A protein surface that mixes exposed hydrophobic side chains with amides and carboxylates poses an awkward problem: a binder has to cover the greasy parts without stripping water from polar groups it cannot pair. This site, on a DUF4440 domain-containing protein from Bacillales, had such a mixture, and the binder was a 65-residue miniprotein. All the structures and binding outcomes here came from a model, and none was measured.

Target sequence: MSNQEDLKAIGTLFARLNDAWNKGDGEAYGNCFTEDADYVTFLGQHLKGRKQIADVHQMLFNGPLKGSVLEYSSLSDLQPRFIAPDAAIVHAIGEVRLAEQAYDPNDRGSINTNVVVKQKGEWKLTAFHNCRIQPMPQGKR

Starting binder: SLSEAEIIVRVLGIHFNIYRNPEKAIERAEELLKQVKDPELRRVLERLYRKAVEEKARQEAERRQ

The binder's first helix made most of the starting contacts. Its I8 lay against target Q45 and L47, with a backbone hydrogen bond to Q45, while V9, L12, H15 and F16 covered target F42, L43, V56, M59, L60, L65 and L98. In the following loop, Y19 touched target D104 and R20 hydrogen-bonded to the target backbone at P64. Each design below was made from, and compared with, the best one so far, which I call the working design. Mutations always refer to the binder.

Under V9Y and L12A, predicted affinity dropped sharply, and the model could not place the binder with confidence. V9 had rested on target V56, M59 and L60, and L12 on target F42, L43 and L60. Tyrosine may have crowded one spot while alanine left the other underfilled, but the pair could not be separated.

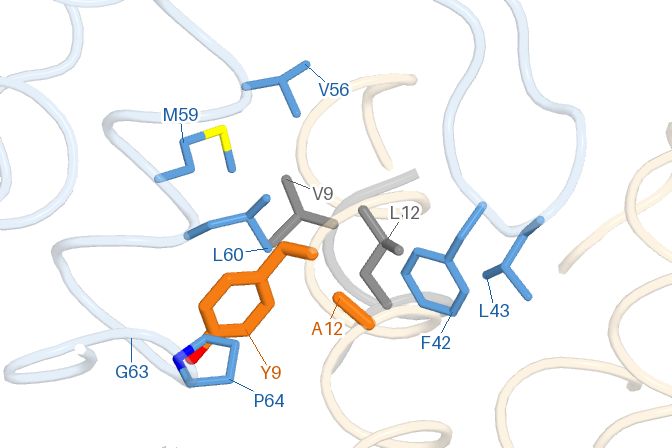
V9Y and L12A near target F42, L43, V56, M59 and L60, with old side chains gray, new ones orange and target residues blue. Throughout, dashed lines are the polar contacts of just the one model drawn; the discussion ignores those that don't recur across predictions.

Introducing S3T and Y19K improved predicted binding, and this became the working design. Position 3 made no lasting contact either way. Where Y19 had simply leaned on target D104, K19 formed a salt bridge with it. Charge pairing was the likelier explanation, although lysine was not tested alone.

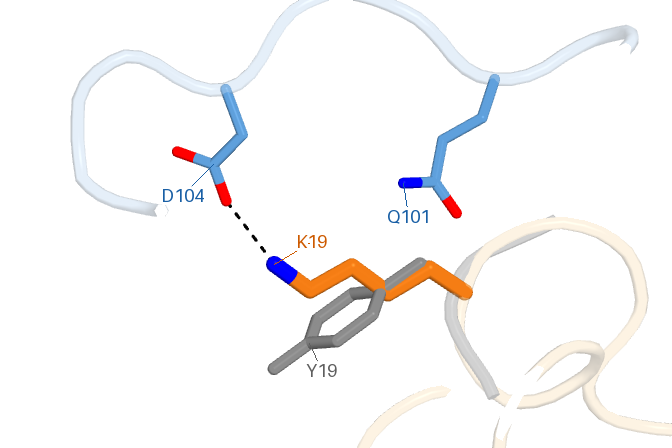
Y19K beside target Q101 and D104.

The takeaway for H15Y with R20F was that modelled binding deteriorated badly, leaving no reliable pose. In the working design, H15 sat against target F42, and R20 hydrogen-bonded to the target backbone at P64 and A99. Phenylalanine cannot make those bonds, but either mutation could have contributed.

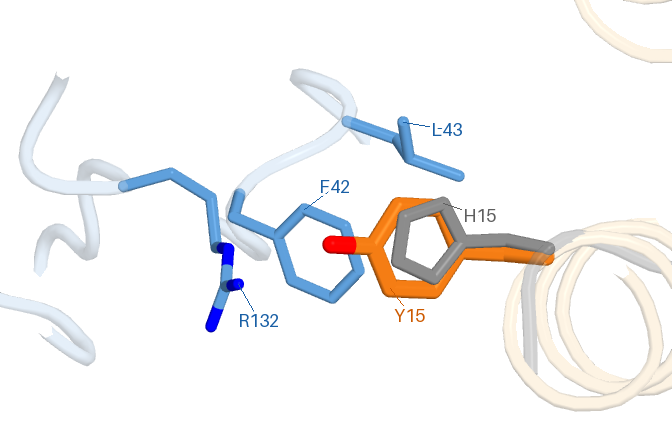
H15Y overlaid on the earlier pose, near target F42, L43 and R132.

With F16Y and R20F, computed affinity moved downward. Y16 kept the contacts F16 had with target F42, L65 and L98, whereas F20 gave up the backbone hydrogen bonds and settled against target Q101. That made position 20 the more obvious suspect.

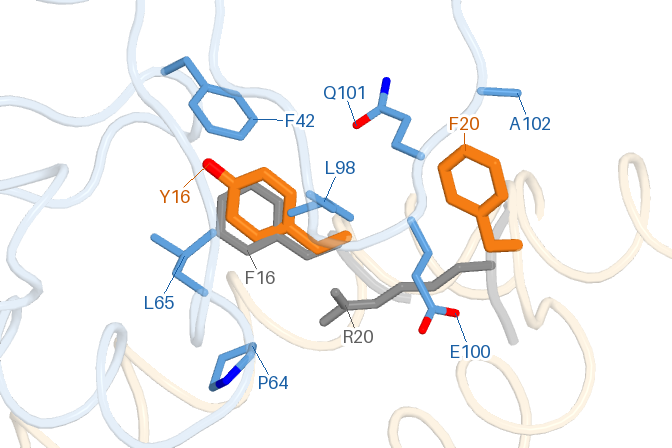
F16Y and R20F among target F42, P64, L65, L98 and Q101.

Putting in R20K alone brought a decline in predicted binding. Lysine kept the positive charge, yet held no stable contact with the target. I inferred that the backbone carbonyls of target P64 and A99 suited arginine's broad guanidinium group, which can donate hydrogen bonds in several directions.

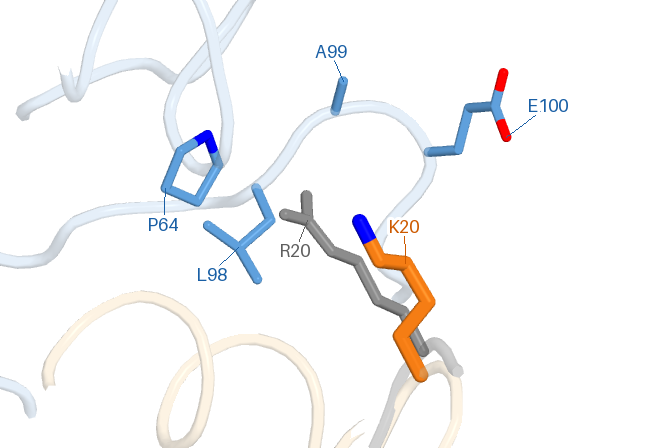
R20K near target P64, L98, A99 and E100.

For A5M with R20E, the prediction was much weaker binding. A5 had only grazed target V56 and M59, and M5 made fuller contact with target Q52 and V56. E20, however, lost the backbone bonds and merely brushed target L98, E100 and Q101. A carboxylate facing carbonyls and another glutamate was plausibly repelled, though methionine's share remained unknown.

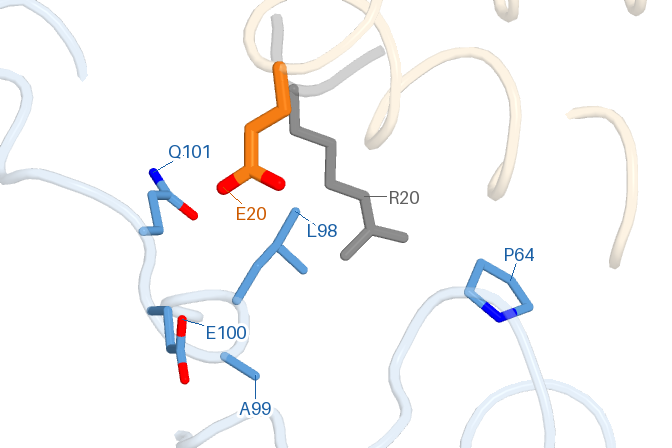
R20E near target P64, A99, E100 and Q101.

Under H15Y and F16Y, modelled affinity hardly moved, so the working design stayed. Y15 remained on target F42 and added a hydrogen bond to target R132, while Y16 kept phenylalanine's partners. The extra bond gave no net benefit, perhaps because hydroxyls also pay a price for leaving water.

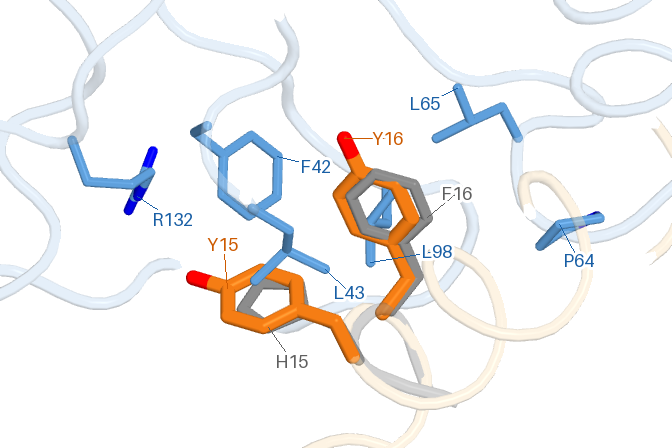
H15Y and F16Y near target F42, L65, L98 and R132.

Introducing H15Y by itself produced a steep decline in predicted binding. The binder adopted a different pose, with Y15 away from target F42, hydrogen-bonding to target Q52 and lying on V56 and M59. The contacts did not explain why tyrosine had been tolerated alongside F16Y.

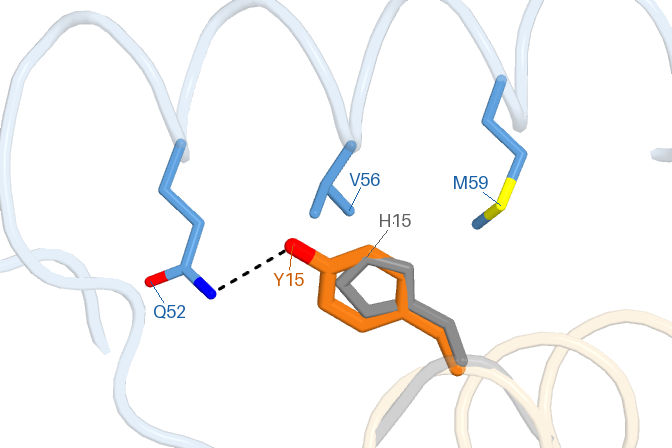
H15Y near target Q52, V56 and M59, with the old binder overlaid on the new pose.

The verdict on E23A with E40R was that computed binding improved, and both were carried into the working design. These positions, in the binder's second and third helices, had no persistent target contact before or after, so the interface offered no explanation. Removing two negative charges and adding a positive one might have altered long-range electrostatics or the binder's own fold.

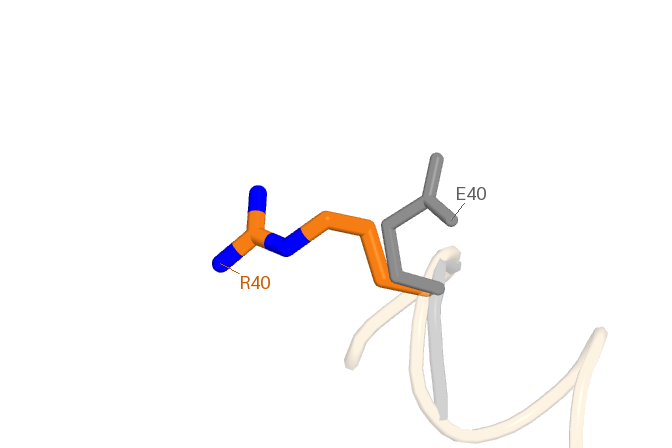
E40R, with no target residue close enough to draw.

With H15Y added to this new background, predicted affinity fell a long way. The histidine contact with target F42 gave way to a complex with no dependable pose. Taken with the earlier designs, this suggested that the larger ring made the docking less secure.

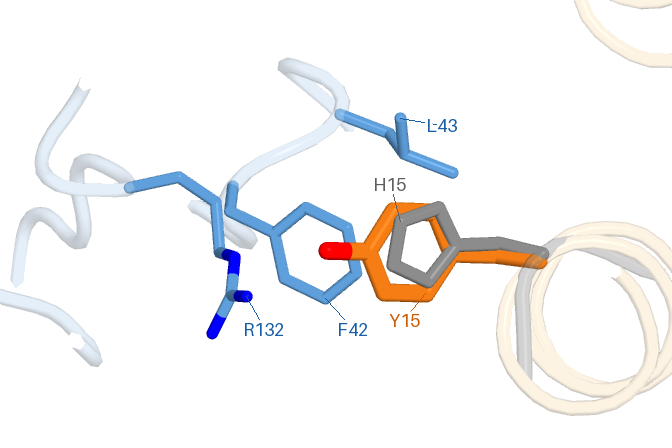
H15Y superimposed on the earlier pose, beside target F42, L43 and R132.

Introducing A5N gave an improvement in modelled binding, and it joined the working design. Where alanine had scarcely reached target V56 and M59, asparagine packed against both and hydrogen-bonded to target Q52. A small amide seemed well matched to this border between hydrophobic and polar surface.

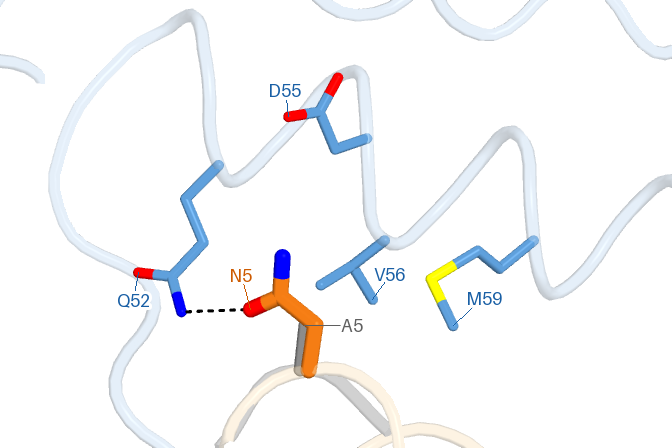
A5N beside target Q52, D55, V56 and M59.

The takeaway for N5A with L12H was a large loss of predicted binding. Reverting to alanine removed the bond to target Q52. H12 hydrogen-bonded to target T41 and stayed against F42, L43 and Q45, but lost leucine's contact with target L60, and the backbone bond from binder I8 to target Q45 disappeared too. A polar ring in this greasy spot probably compounded the cost of the reversion.

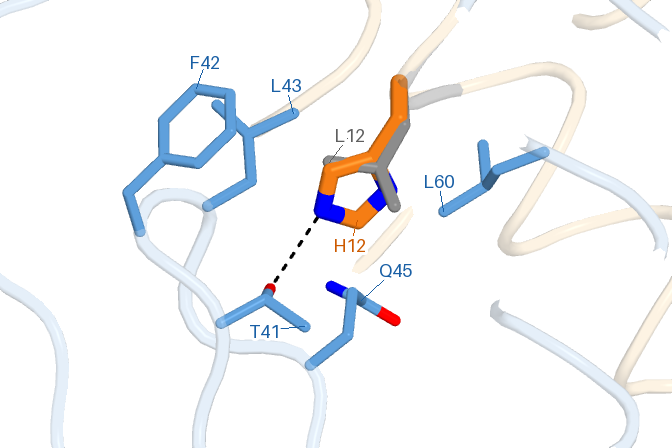
L12H among target T41, F42, L43, Q45 and L60.

Under R47K, computed affinity stayed about level, and the mutation was not kept. R47, in the binder's third helix, had only skimmed target L43, and lysine made no regular contact. So marginal a touch apparently mattered little.

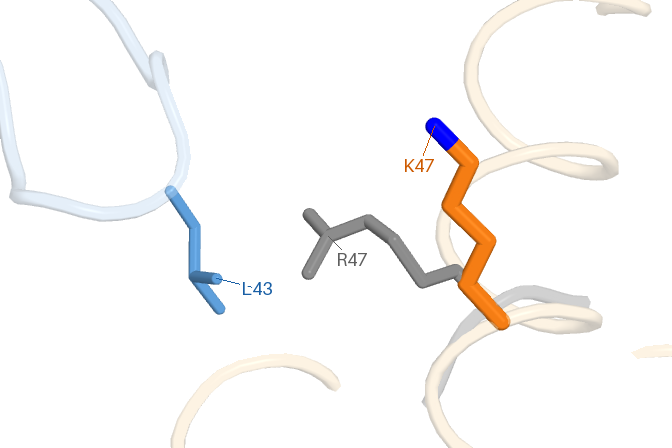
R47K near target L43.

Bringing in E6R and K19L caused a major decline in predicted binding, with no trustworthy pose. E6 had rested on target M59, and K19 had paired with target D104. Leucine cannot form that salt bridge, but the simultaneous charge reversal at position 6 prevented assigning blame.

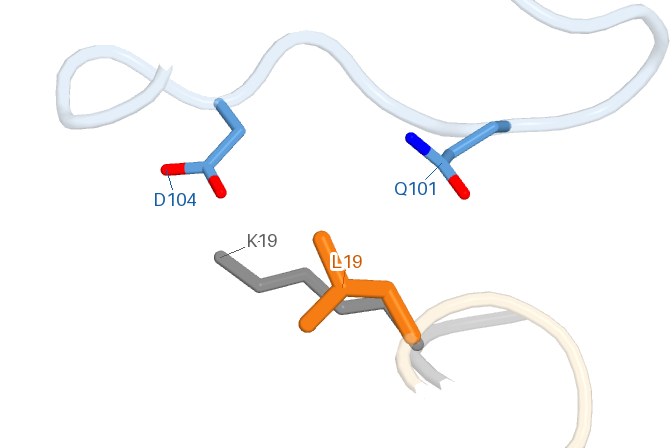
K19L laid onto the earlier pose, near target Q101 and D104.

For R20F with R47Q, modelled binding deteriorated. F20 again traded the backbone bonds to target P64 and A99 for contact with Q101, and Q47 lost the faint touch on target L43. Since that touch had seemed dispensable, losing R20 was the more probable cause.

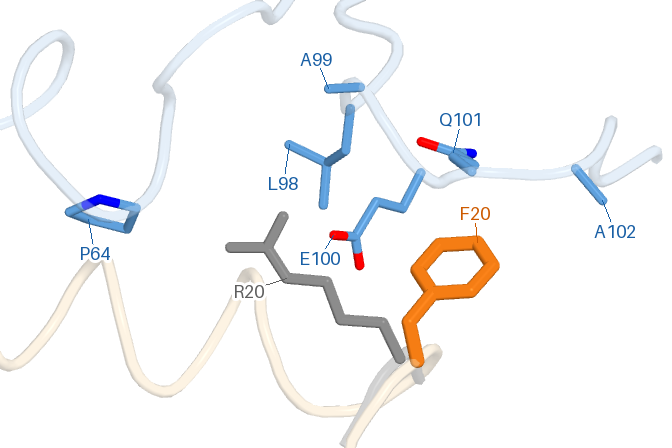
R20F near target P64, A99 and Q101.

Under N5Y, predicted affinity moved far downward. Tyrosine spread across target Q52, D55, V56 and M59, but lacked asparagine's hydrogen bond to Q52. Covering more surface evidently did not compensate, and the bulky ring may have shielded polar groups without pairing them.

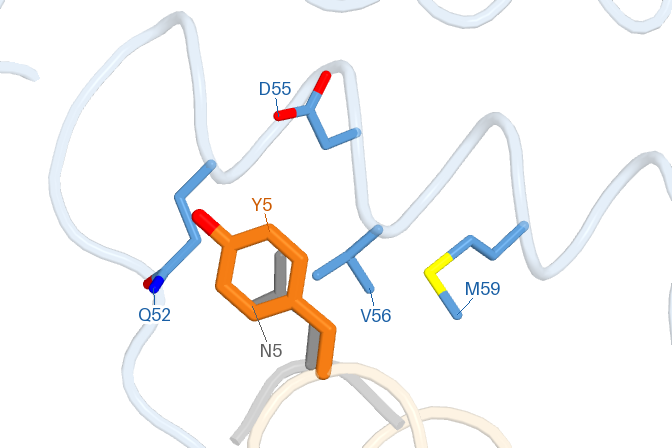
N5Y against target Q52, D55, V56 and M59.

Introducing V9M and F16I led to a decline in computed binding. M9 kept target M59, L60 and P64 but lost V56. I16 kept target L65 and L98 and picked up P64, but lost F42. Both replacements were hydrophobic, so shape seemed to matter, whether at one position or both.

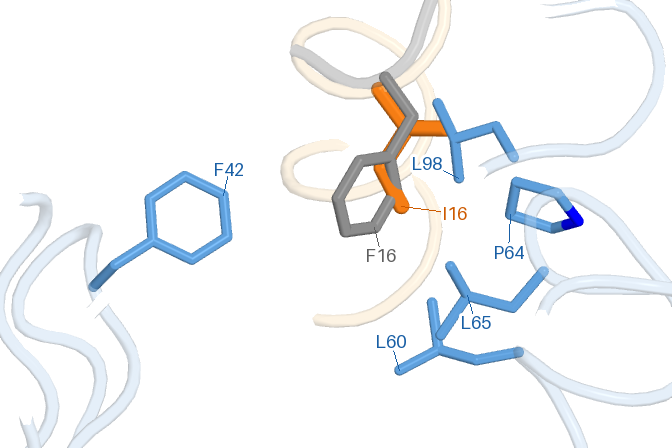
F16I among target F42, P64, L65 and L98.

The result for V9E with K19Y was weaker predicted binding. E9 stayed on target M59 and L60 but lost V56 and P64, and binder N5 slipped off target M59. Y19 made only glancing contact with target D104 in place of the salt bridge. Both a charge on hydrophobic surface and the missing ion pair could have contributed.

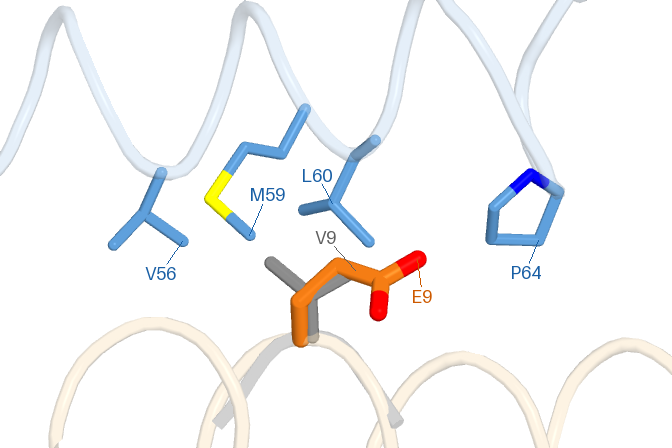
V9E beside target V56, M59, L60 and P64.

With E4V and H15Y, modelled affinity was essentially unchanged, and neither was adopted. Position 4 just grazed target Q52 in both forms. Y15 lay on target F42 and L43 and hydrogen-bonded to R132, while binder R20 gained contact with target Q101. Why tyrosine was tolerated here but not alone was unclear from the contacts.

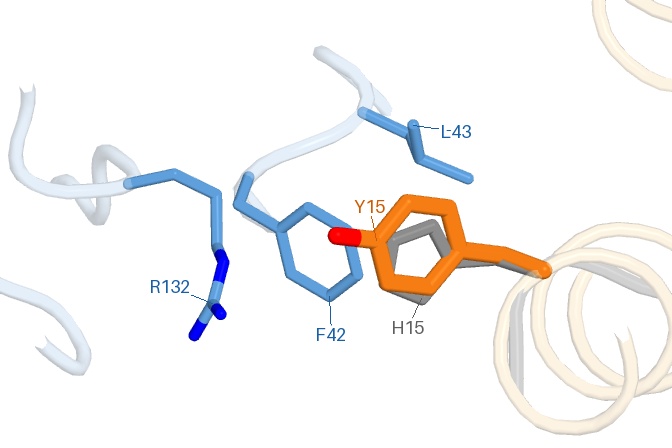
H15Y near target F42, L43 and R132.

The best design overall carried S3T, A5N, Y19K, E23A and E40R. It had a confidently modelled interface and was predicted to bind far better than the starting binder.

Final binder: SLTENEIIVRVLGIHFNIKRNPAKAIERAEELLKQVKDPRLRRVLERLYRKAVEEKARQEAERRQ

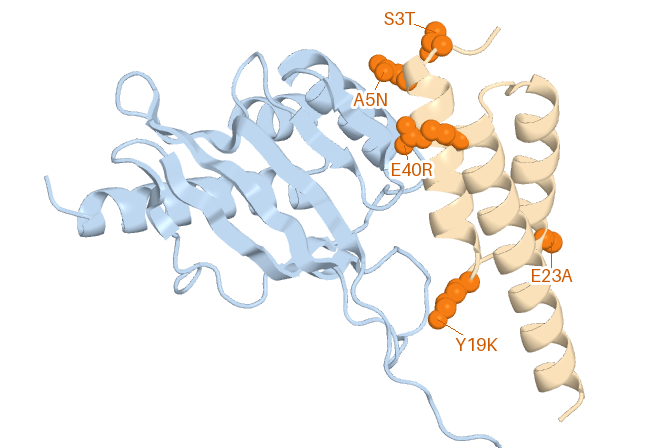
The final complex, with the target pale blue, the binder pale orange and side chains that differ from the start shown as orange spheres.

For this target, the predictions favored a hydrophobic helix face with specific polar partners at either end. The middle used binder I8 on target Q45 and L47, compact V9 on target V56, M59, L60 and P64, L12 around target F42, L43 and L60, and an aromatic ring at 16 against target F42, L65 and L98. Histidine was the safer choice at 15, since tyrosine was at best neutral. At one end, the model preferred a small amide at binder position 5 to pair with target Q52. At the other, it preferred arginine at 20 for the target backbone at P64 and A99, and probably lysine at 19 for target D104.

The things to avoid, by these predictions, were a bulky ring at 5, replacing R20 even with lysine, and probably polar or differently shaped residues at 9 and 12, though those were only tested in pairs. An added hydrogen bond or a wider footprint did not reliably raise predicted affinity.